Biochemist: The target is BLUF from Rhodopseudomonas, with this sequence: MPERHYRCVYWSRQRMEGGPEQVAAEIESILSAARRNNPHLGITGALAIGRGVFAQLLEGKRYAVEMVFEKIQRDERHGEVQVLAFGPADERAFPHWPMARLEPGSDDQVRIVPIGDDTDVGATHPEARRLLDIVRALATE

The starting nanobody, numbered sequentially along its chain, is: QVQLVESGGGLVQPGRSLRLSCAASGYDESFVYMAWYRQAPGKQRELVASIVGDTFINYADSVKGRFTISRDNGKNTVYLQMNSLKPEDTAVYYCNVESNAYWGQGTQVTVSS

Folding the sequences together gives this model.
Amino acid sequence: MPERHYRCVYWSRQRMEGGPEQVAAEIESILSAARRNNPHLGITGALAIGRGVFAQLLEGKRYAVEMVFEKIQRDERHGEVQVLAFGPADERAFPHWPMARLEPGSDDQVRIVPIGDDTDVGATHPEARRLLDIVRALATE
Amino acid sequence: QVQLVESGGGLVQPGRSLRLSCAASGYDESFVYMAWYRQAPGKQRELVASIVGDTFINYADSVKGRFTISRDNGKNTVYLQMNSLKPEDTAVYYCNVESNAYWGQGTQVTVSS
Repeated sequence: MPERHYRCVYWSRQRMEGGPEQVAAEIESILSAARRNNPHLGITGALAIGRGVFAQLLEGKRYAVEMVFEKIQRDERHGEVQVLAFGPADERAFPHWPMARLEPGSDDQVRIVPIGDDTDVGATHPEARRLLDIVRALATE
Repeated sequence: QVQLVESGGGLVQPGRSLRLSCAASGYDESFVYMAWYRQAPGKQRELVASIVGDTFINYADSVKGRFTISRDNGKNTVYLQMNSLKPEDTAVYYCNVESNAYWGQGTQVTVSS
């Protein structure tokens, strides 16, 4: 049997110290580490960032996704982790991204930071919009 | 090929307990994600409890402290112990594994005097 990709989707509350500049630096550290480490594990994914909230999608082989999730749920920079999905997926949503950062575009469109191409497969995938909807709904004002 | 069979529902008085079971067949590995959802008449299906692996558990706020999800390692069976039942818990309860991939047919729970 061909091995299926697994996908984990979760949201969490941010628990980072310091002012906005310190929080921004921690977020860049998270993204940089993921972009460095995920290729070695065959992991791709996306991170949506709202005020006080993360929503993340991870995909890859089952063991790798389970291992990365286990580390993530212990990370002290967030809490109240809520898993929304964890199971097989037919194809990757973000096949070109070790960790895409998602931002809202105009009219509920999705943009991948630092560059956006509205035709990028990841940016048009339903999971990208799902992640942004989650952070919008749960963000603190 | 994967089949989910819920059992343990029924009619009970408020304050009583029920234990739901969901047995999965047609798959020879453990599922990572197992969950219980419920749907009351005229309402949307809502998550009640979920378990990832053996230890990572989430509950809906409305059931925290009253319901307990658990699983039998290696048997692909998930349980929901429902204590201190209230009329608001009346619903069809559905077993779900691997998120929207596989659903059971549902078991009715009715809490009424």

Structural biologist: All the structures and binding effects we discuss are inferred by computation, not measured.

Biochemist: In the first round, which direction does binding move with S30R+F56L?

Structural biologist: Downward, by prediction. The binder's Ser30, in CDR1, hydrogen-bonds to target Arg62, while Phe56, in CDR2, rests against target Phe69, Gln73, Val81 and Val83. Leucine may cover that patch less well than a ring, but the variant has no reliable pose to confirm it.

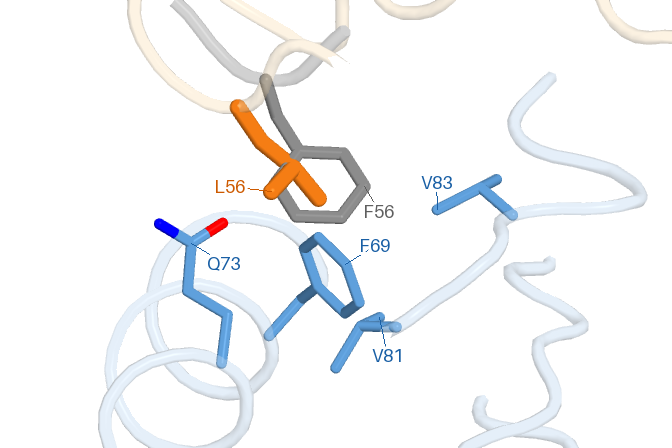
F56L, with the old side chain gray, the new one orange, and target Phe69, Gln73, Val81 and Val83 blue. These views use one predicted model apiece and draw its polar contacts as dashes; only those that persist from model to model count as bonds in the text.

Biochemist: In which direction does Y33T+F56L push binding?

Structural biologist: Downward again in the model. The binder's Tyr33, in CDR1, lies on target strand residues Val83 and Phe86. Removing two aromatic rings plausibly costs nonpolar contact, though where the replacements sit is uncertain.

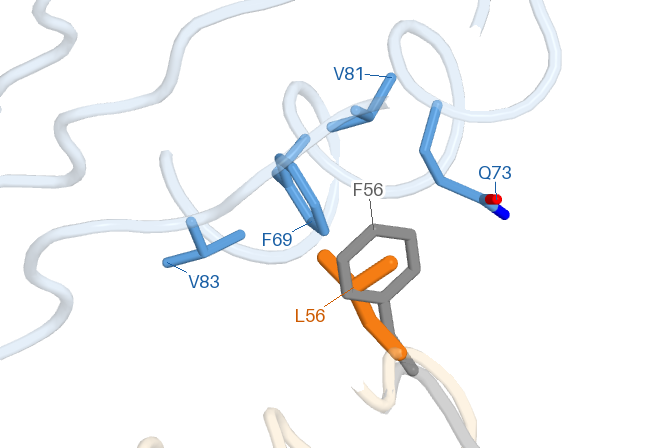
F56L overlaid on the earlier pose, with target Phe69, Gln73, Val81 and Val83.

Biochemist: Does Y33W+F56T+Y102N bind more tightly than the running best?

Structural biologist: No, predicted binding is weaker. The binder's Tyr102, in CDR3, has no steady target contact to lose, so suspicion falls on the other mutations. Tryptophan might crowd the strand and threonine underfill Phe56's patch, but no dependable pose emerges.

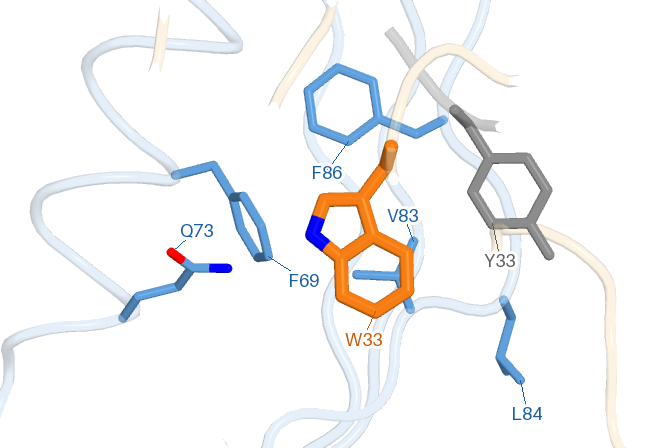
Y33W with target Phe69, Gln73, Val83, Leu84 and Phe86.

Biochemist: Predict the consequence of F31Y+Y33S for target engagement.

Structural biologist: Probably weaker engagement. In CDR1, Phe31 only grazes target Arg62, whereas Tyr33 lies against the strand. Shrinking that tyrosine to serine seems the likelier cost, although the variant can't be placed with confidence.

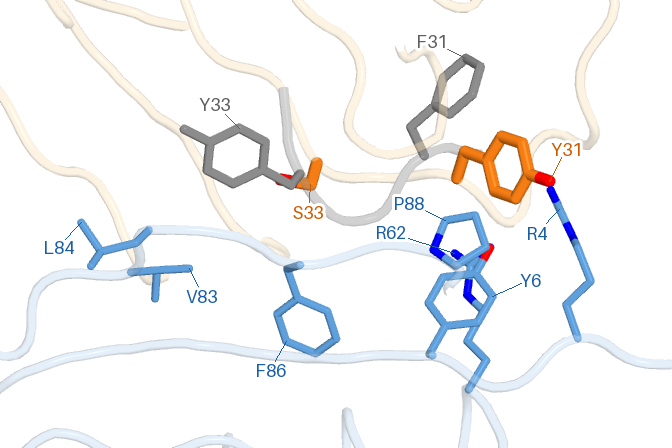
F31Y+Y33S overlaid on the earlier pose, with target Arg62, Val83 and Phe86.

Biochemist: Is Y27R+F56L likely to hurt the interaction?

Structural biologist: Yes, it is predicted to. The binder's Tyr27, in CDR1, hydrogen-bonds to target Arg4, and arginine would bring a like charge there. But the Phe56 ring goes too, and without a trustworthy pose I can't assign the blame.

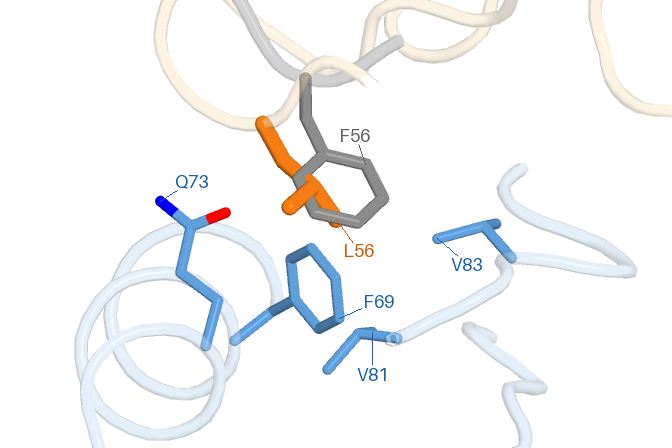
F56L beside target Phe69, Gln73, Val81 and Val83.

Biochemist: Could you tell me whether Y33V+N58Y improves affinity?

Structural biologist: No, computed affinity drops. The binder's Asn58, in CDR2, hydrogen-bonds to the backbone of target Val81 and leans on Gln82. Tyrosine may be too bulky there, and valine lacks Tyr33's reach. The new contacts are unresolved.

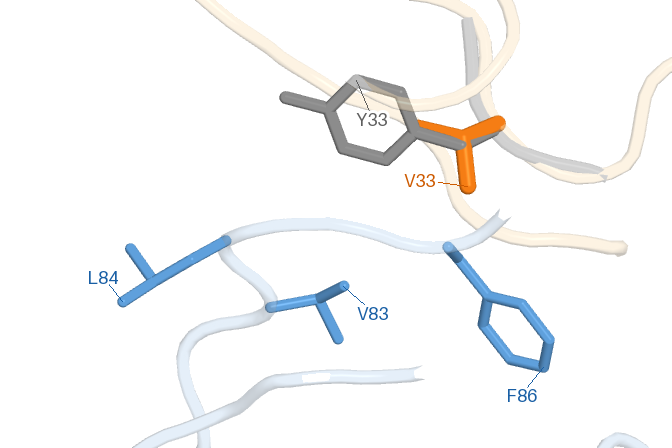
Y33V overlaid on the earlier pose, with target Val83, Leu84 and Phe86.

Biochemist: Which way does binding move with V32P+Y33F+F56Y?

Structural biologist: Downward, the model suggests. The binder's Val32, in CDR1, nestles among target Tyr6, Arg62, Glu66 and Phe86. Proline constrains the backbone, while the other mutations remove one ring's hydroxyl and give another ring one. With no settled pose, any of these could matter.

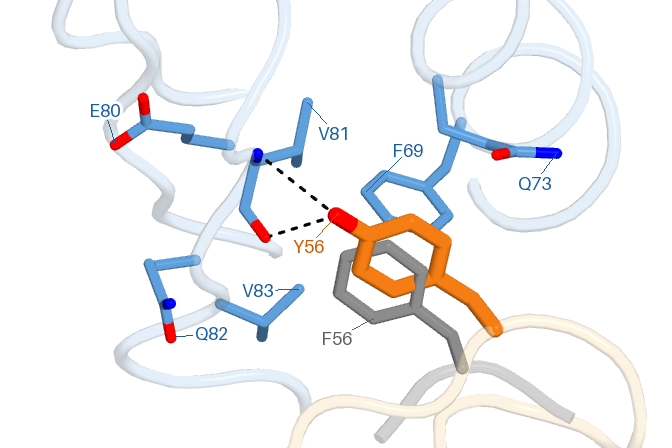
F56Y with target Phe69, Gln73 and Glu80 through Val83.

Biochemist: Where does S30G+S50T+E98M push binding?

Structural biologist: Downward, as computed. The binder's Glu98, in CDR3, contacts target Gly87 and Pro88, while Ser50, in CDR2, has no consistent partner. Glycine removes Ser30's hydroxyl, a possible anchor to target Arg62, but the variant's placement is too uncertain to identify a cause.

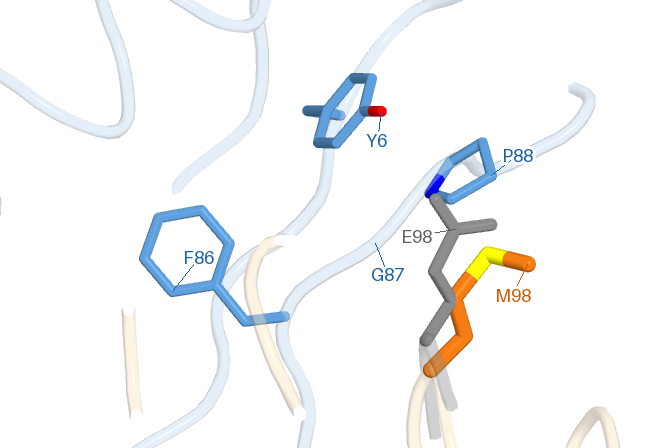
E98M with target Tyr6, Phe86, Gly87 and Pro88.

Biochemist: Does V32L+S50D+N58L bind more tightly than the running best?

Structural biologist: No, modelled binding is weaker. Leucine could overfill the niche that holds the binder's Val32, and it cannot replace the hydrogen bonding of Asn58's amide. Aspartate also adds a charge that may be costly to bury. No reliable pose separates these possibilities.

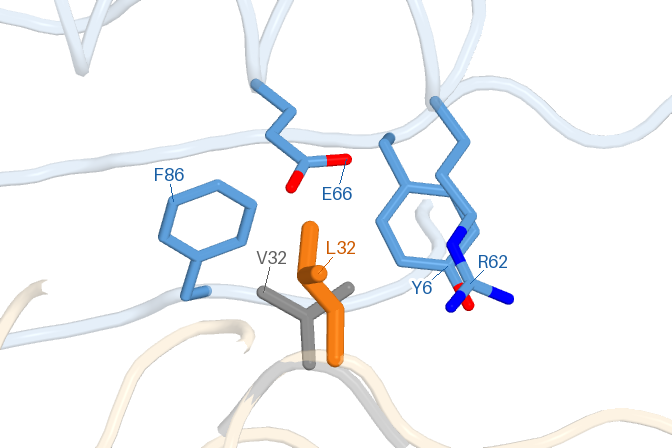
V32L with target Tyr6, Arg62, Glu66 and Phe86.

Biochemist: What do you predict for engagement with Y33D+S50R+S99Y?

Structural biologist: Probably weaker engagement, so the starting design remains the running best. The binder's Ser99, in CDR3, sits against target Ala85, where tyrosine may not fit. Aspartate would also put a charge on the nonpolar patch that Tyr33 covers, though the variant's arrangement is unclear.

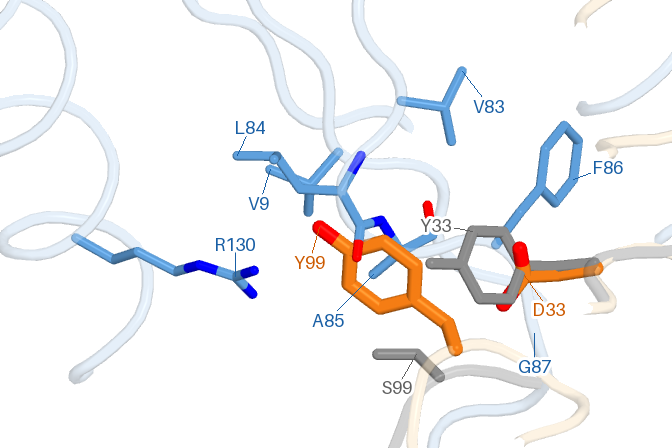
Y33D+S99Y overlaid on the earlier pose, with target Val83 through Gly87.

Biochemist: Is N58G+S99G likely to hurt the interaction?

Structural biologist: No, it is predicted to help greatly, and both mutations enter the running best. The glycines themselves touch little: Gly58 brushes target Gln82, and Gly99 brushes target Leu84 and Ala85. The binder even loses Asn58's bond to target Val81, one Ser30 bond to target Arg62, and Val32's contact with target Glu66.

In exchange, its Tyr33 hydrogen-bonds to the backbone of target Val83 and reaches Leu84, while its Tyr59, in CDR2, gains a backbone hydrogen bond to target Gln82. Removing side chains may let the loops settle closer to the strand, but neither mutation can be credited alone.

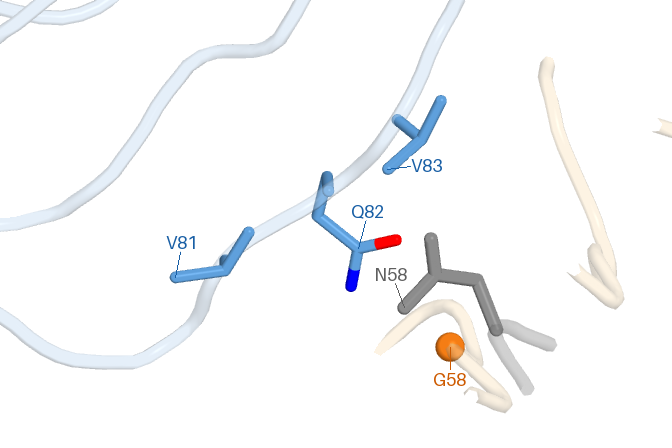
N58G with target Val81, Gln82 and Val83.

Biochemist: On that background, does Y27H+S50K improve affinity?

Structural biologist: No, predicted affinity drops sharply. The binder's Ser50 skims target Gln82 and Val83, whereas Lys50 hydrogen-bonds to target Gln73. His27 loses the bond to target Arg4, and the pose shifts. CDR1 gains contacts with target Tyr6, Arg62 and Glu66, but Tyr33 loses its newly gained strand contacts, and Val52 in CDR2 leaves target Val83. The added hydrogen bonds apparently don't repay that loss.

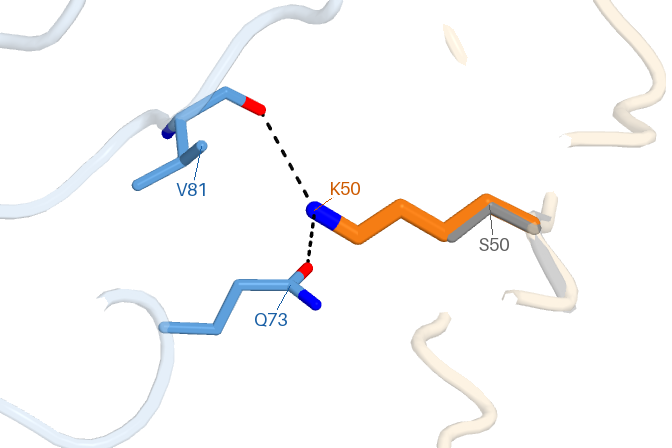
S50K with target Gln73 and Val81, the old binder overlaid on the new pose.

Biochemist: Which direction does binding move with G58L+G99Y?

Structural biologist: Steeply downward, by prediction. Both binder glycines lie beside the target strand, lightly touching it. Bulky replacements could block that close approach, although no convincing pose is available to show a clash.

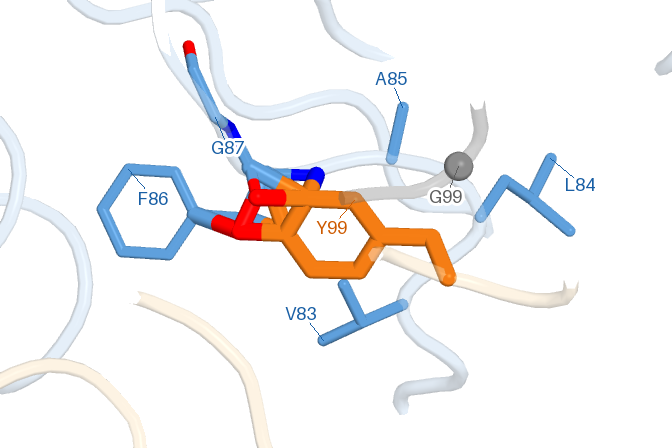
G99Y with target Val83 through Gly87.

Biochemist: In which direction does Y27G+Y33I push it?

Structural biologist: Far downward in the model. Glycine removes the binder side chain that reaches target Arg4. Isoleucine is nonpolar, but has neither Tyr33's flat ring nor a hydroxyl for the backbone of target Val83. That is inference from the old contacts, since the new ones are undetermined.

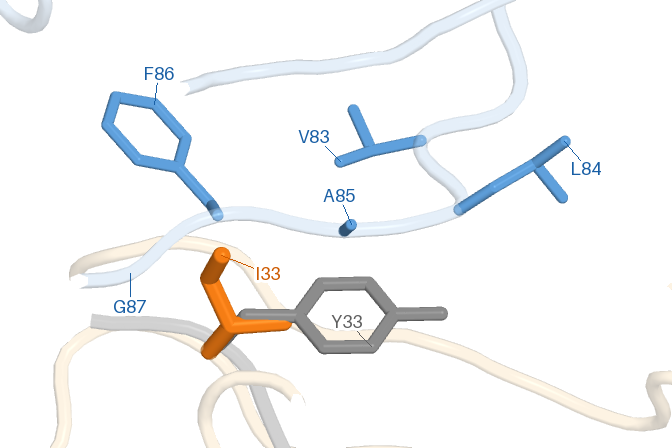
Y33I overlaid on the earlier pose, with target Val83 through Gly87.

Biochemist: Does Y33V+V52F bind more tightly than the running best?

Structural biologist: No, expected binding is much weaker. The binder's Tyr33 and Val52 both press on target Val83 and Phe86. A ring at 52 apparently can't make up for losing the one at 33, though the model finds no firm placement that shows why.

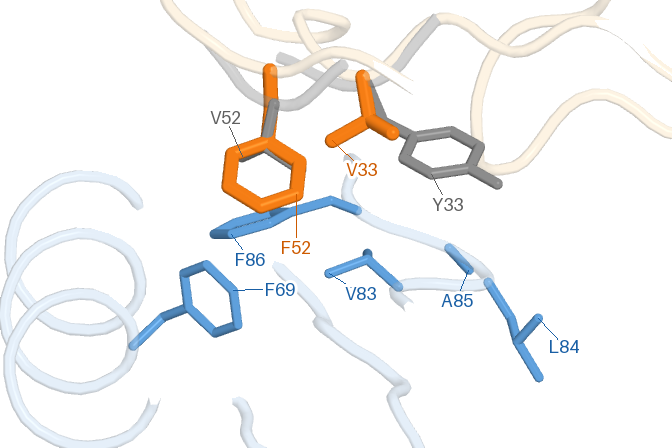
Y33V+V52F overlaid on the earlier pose, with target Phe69, Val83 and Phe86.

Biochemist: Predict the consequence of F56V+G58A+E98D.

Structural biologist: Probably much weaker engagement. In the running best, Glu98 pairs backbone to backbone with target Phe86 and lies along Gly87 and Pro88. Aspartate shortens its reach, valine removes Phe56's ring, and alanine adds a methyl beside the strand. Lacking a credible pose, I can't say which matters most.

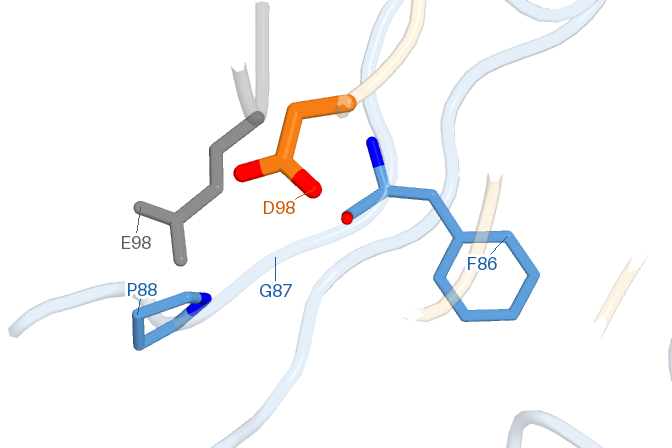
E98D with target Phe86, Gly87 and Pro88.

Biochemist: Is Y59F+G99E likely to hurt the interaction?

Structural biologist: Yes, badly, according to the prediction. The binder's Phe59 keeps the backbone bond to target Gln82, which needs no hydroxyl. Its Glu99 rests on target Ala85 but comes near target Glu127. Repulsion or the loss of glycine may outweigh two gains: binder Val52 meets target Phe69, and binder Thr55 hydrogen-bonds to target Glu70.

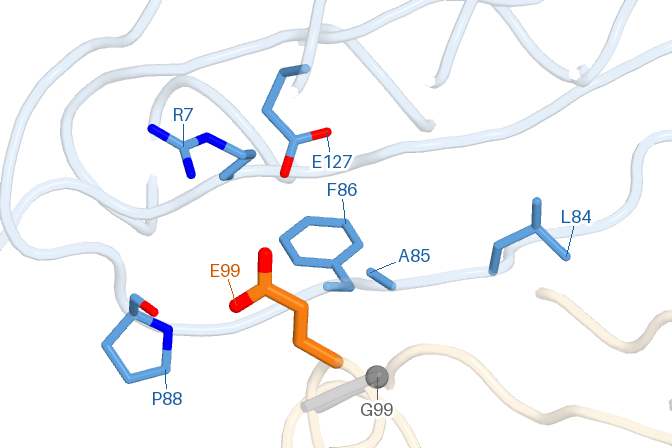
G99E with target Leu84, Ala85, Phe86 and Glu127.

Biochemist: Could you tell me whether Y27R+S50F+E98Y improves affinity?

Structural biologist: Yes, predicted affinity improves, and this round's variant becomes the running best. The binder's Phe50 sits against target Gln82 and Val83, which serine only skims. Its Tyr98 keeps Glu98's backbone bond and contacts, and adds packing against target Phe86. Binder Val32 regains target Glu66, while Phe56 leaves target Val83.

Arg27 trades a hydrogen bond for a like charge near target Arg4, so it may simply be tolerated. The added aromatic packing plausibly drives the gain, but no variant isolates it.

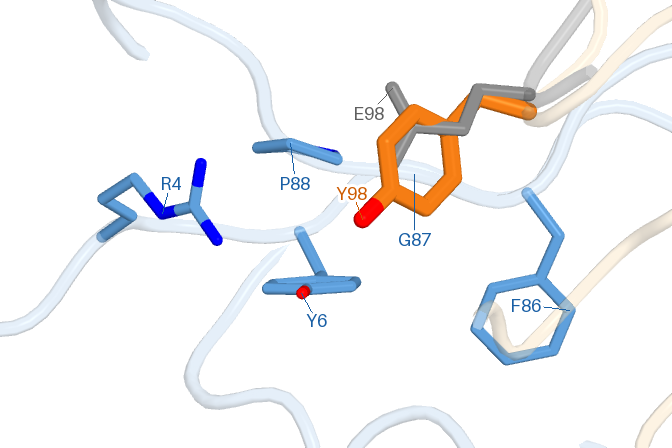
E98Y with target Arg4, Tyr6, Phe86, Gly87 and Pro88.

Biochemist: Which design is best overall?

Structural biologist: The one carrying Y27R+S50F+N58G+E98Y+S99G. Its interface is modelled with confidence, and it is predicted to bind far better than the start: QVQLVESGGGLVQPGRSLRLSCAASGRDESFVYMAWYRQAPGKQRELVAFIVGDTFIGYADSVKGRFTISRDNGKNTVYLQMNSLKPEDTAVYYCNVYGNAYWGQGTQVTVSS

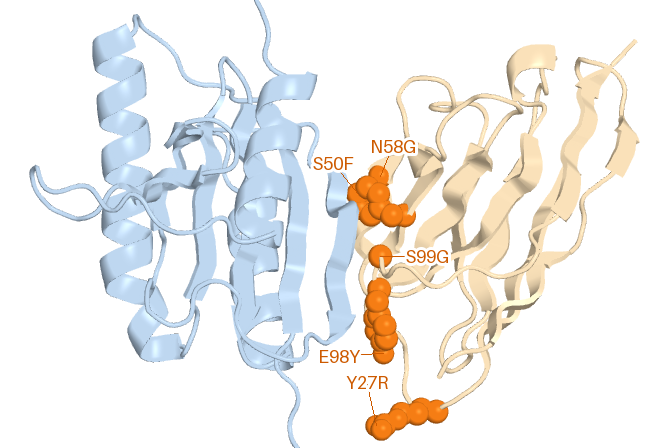
The whole final complex, with the target pale blue, the binder pale orange, and side chains that differ from the start as orange spheres.

Biochemist: What does this target want from a binder?

Structural biologist: The predictions favor a close, largely nonpolar fit along the target strand from Gln82 to Pro88. On the binder, that means aromatic rings at 33, 50 and 98, compact valines at 32 and 52, and Phe56 against the target's helix residues Phe69 and Gln73. Tyr33 hydrogen-bonds to the strand's backbone, while the binder's own backbone supplies bonds at 59 and 98. At the edge, binder Glu29 forms a salt bridge with target Arg4, and Ser30 makes a backbone bond to target Arg62.

They also favor glycine at binder positions 58 and 99, taken as a pair. They argue against bulk there, charge at 50, and replacing Tyr33 or Phe56, although each of those changes comes bundled with others. Like charges remain between binder Arg27 and target Arg4, and between binder Asp61 and target Glu80, and nothing suggests they are worth copying. The favored pattern is rings where the strand offers surface to cover, and minimal side chains where the loops need to come close.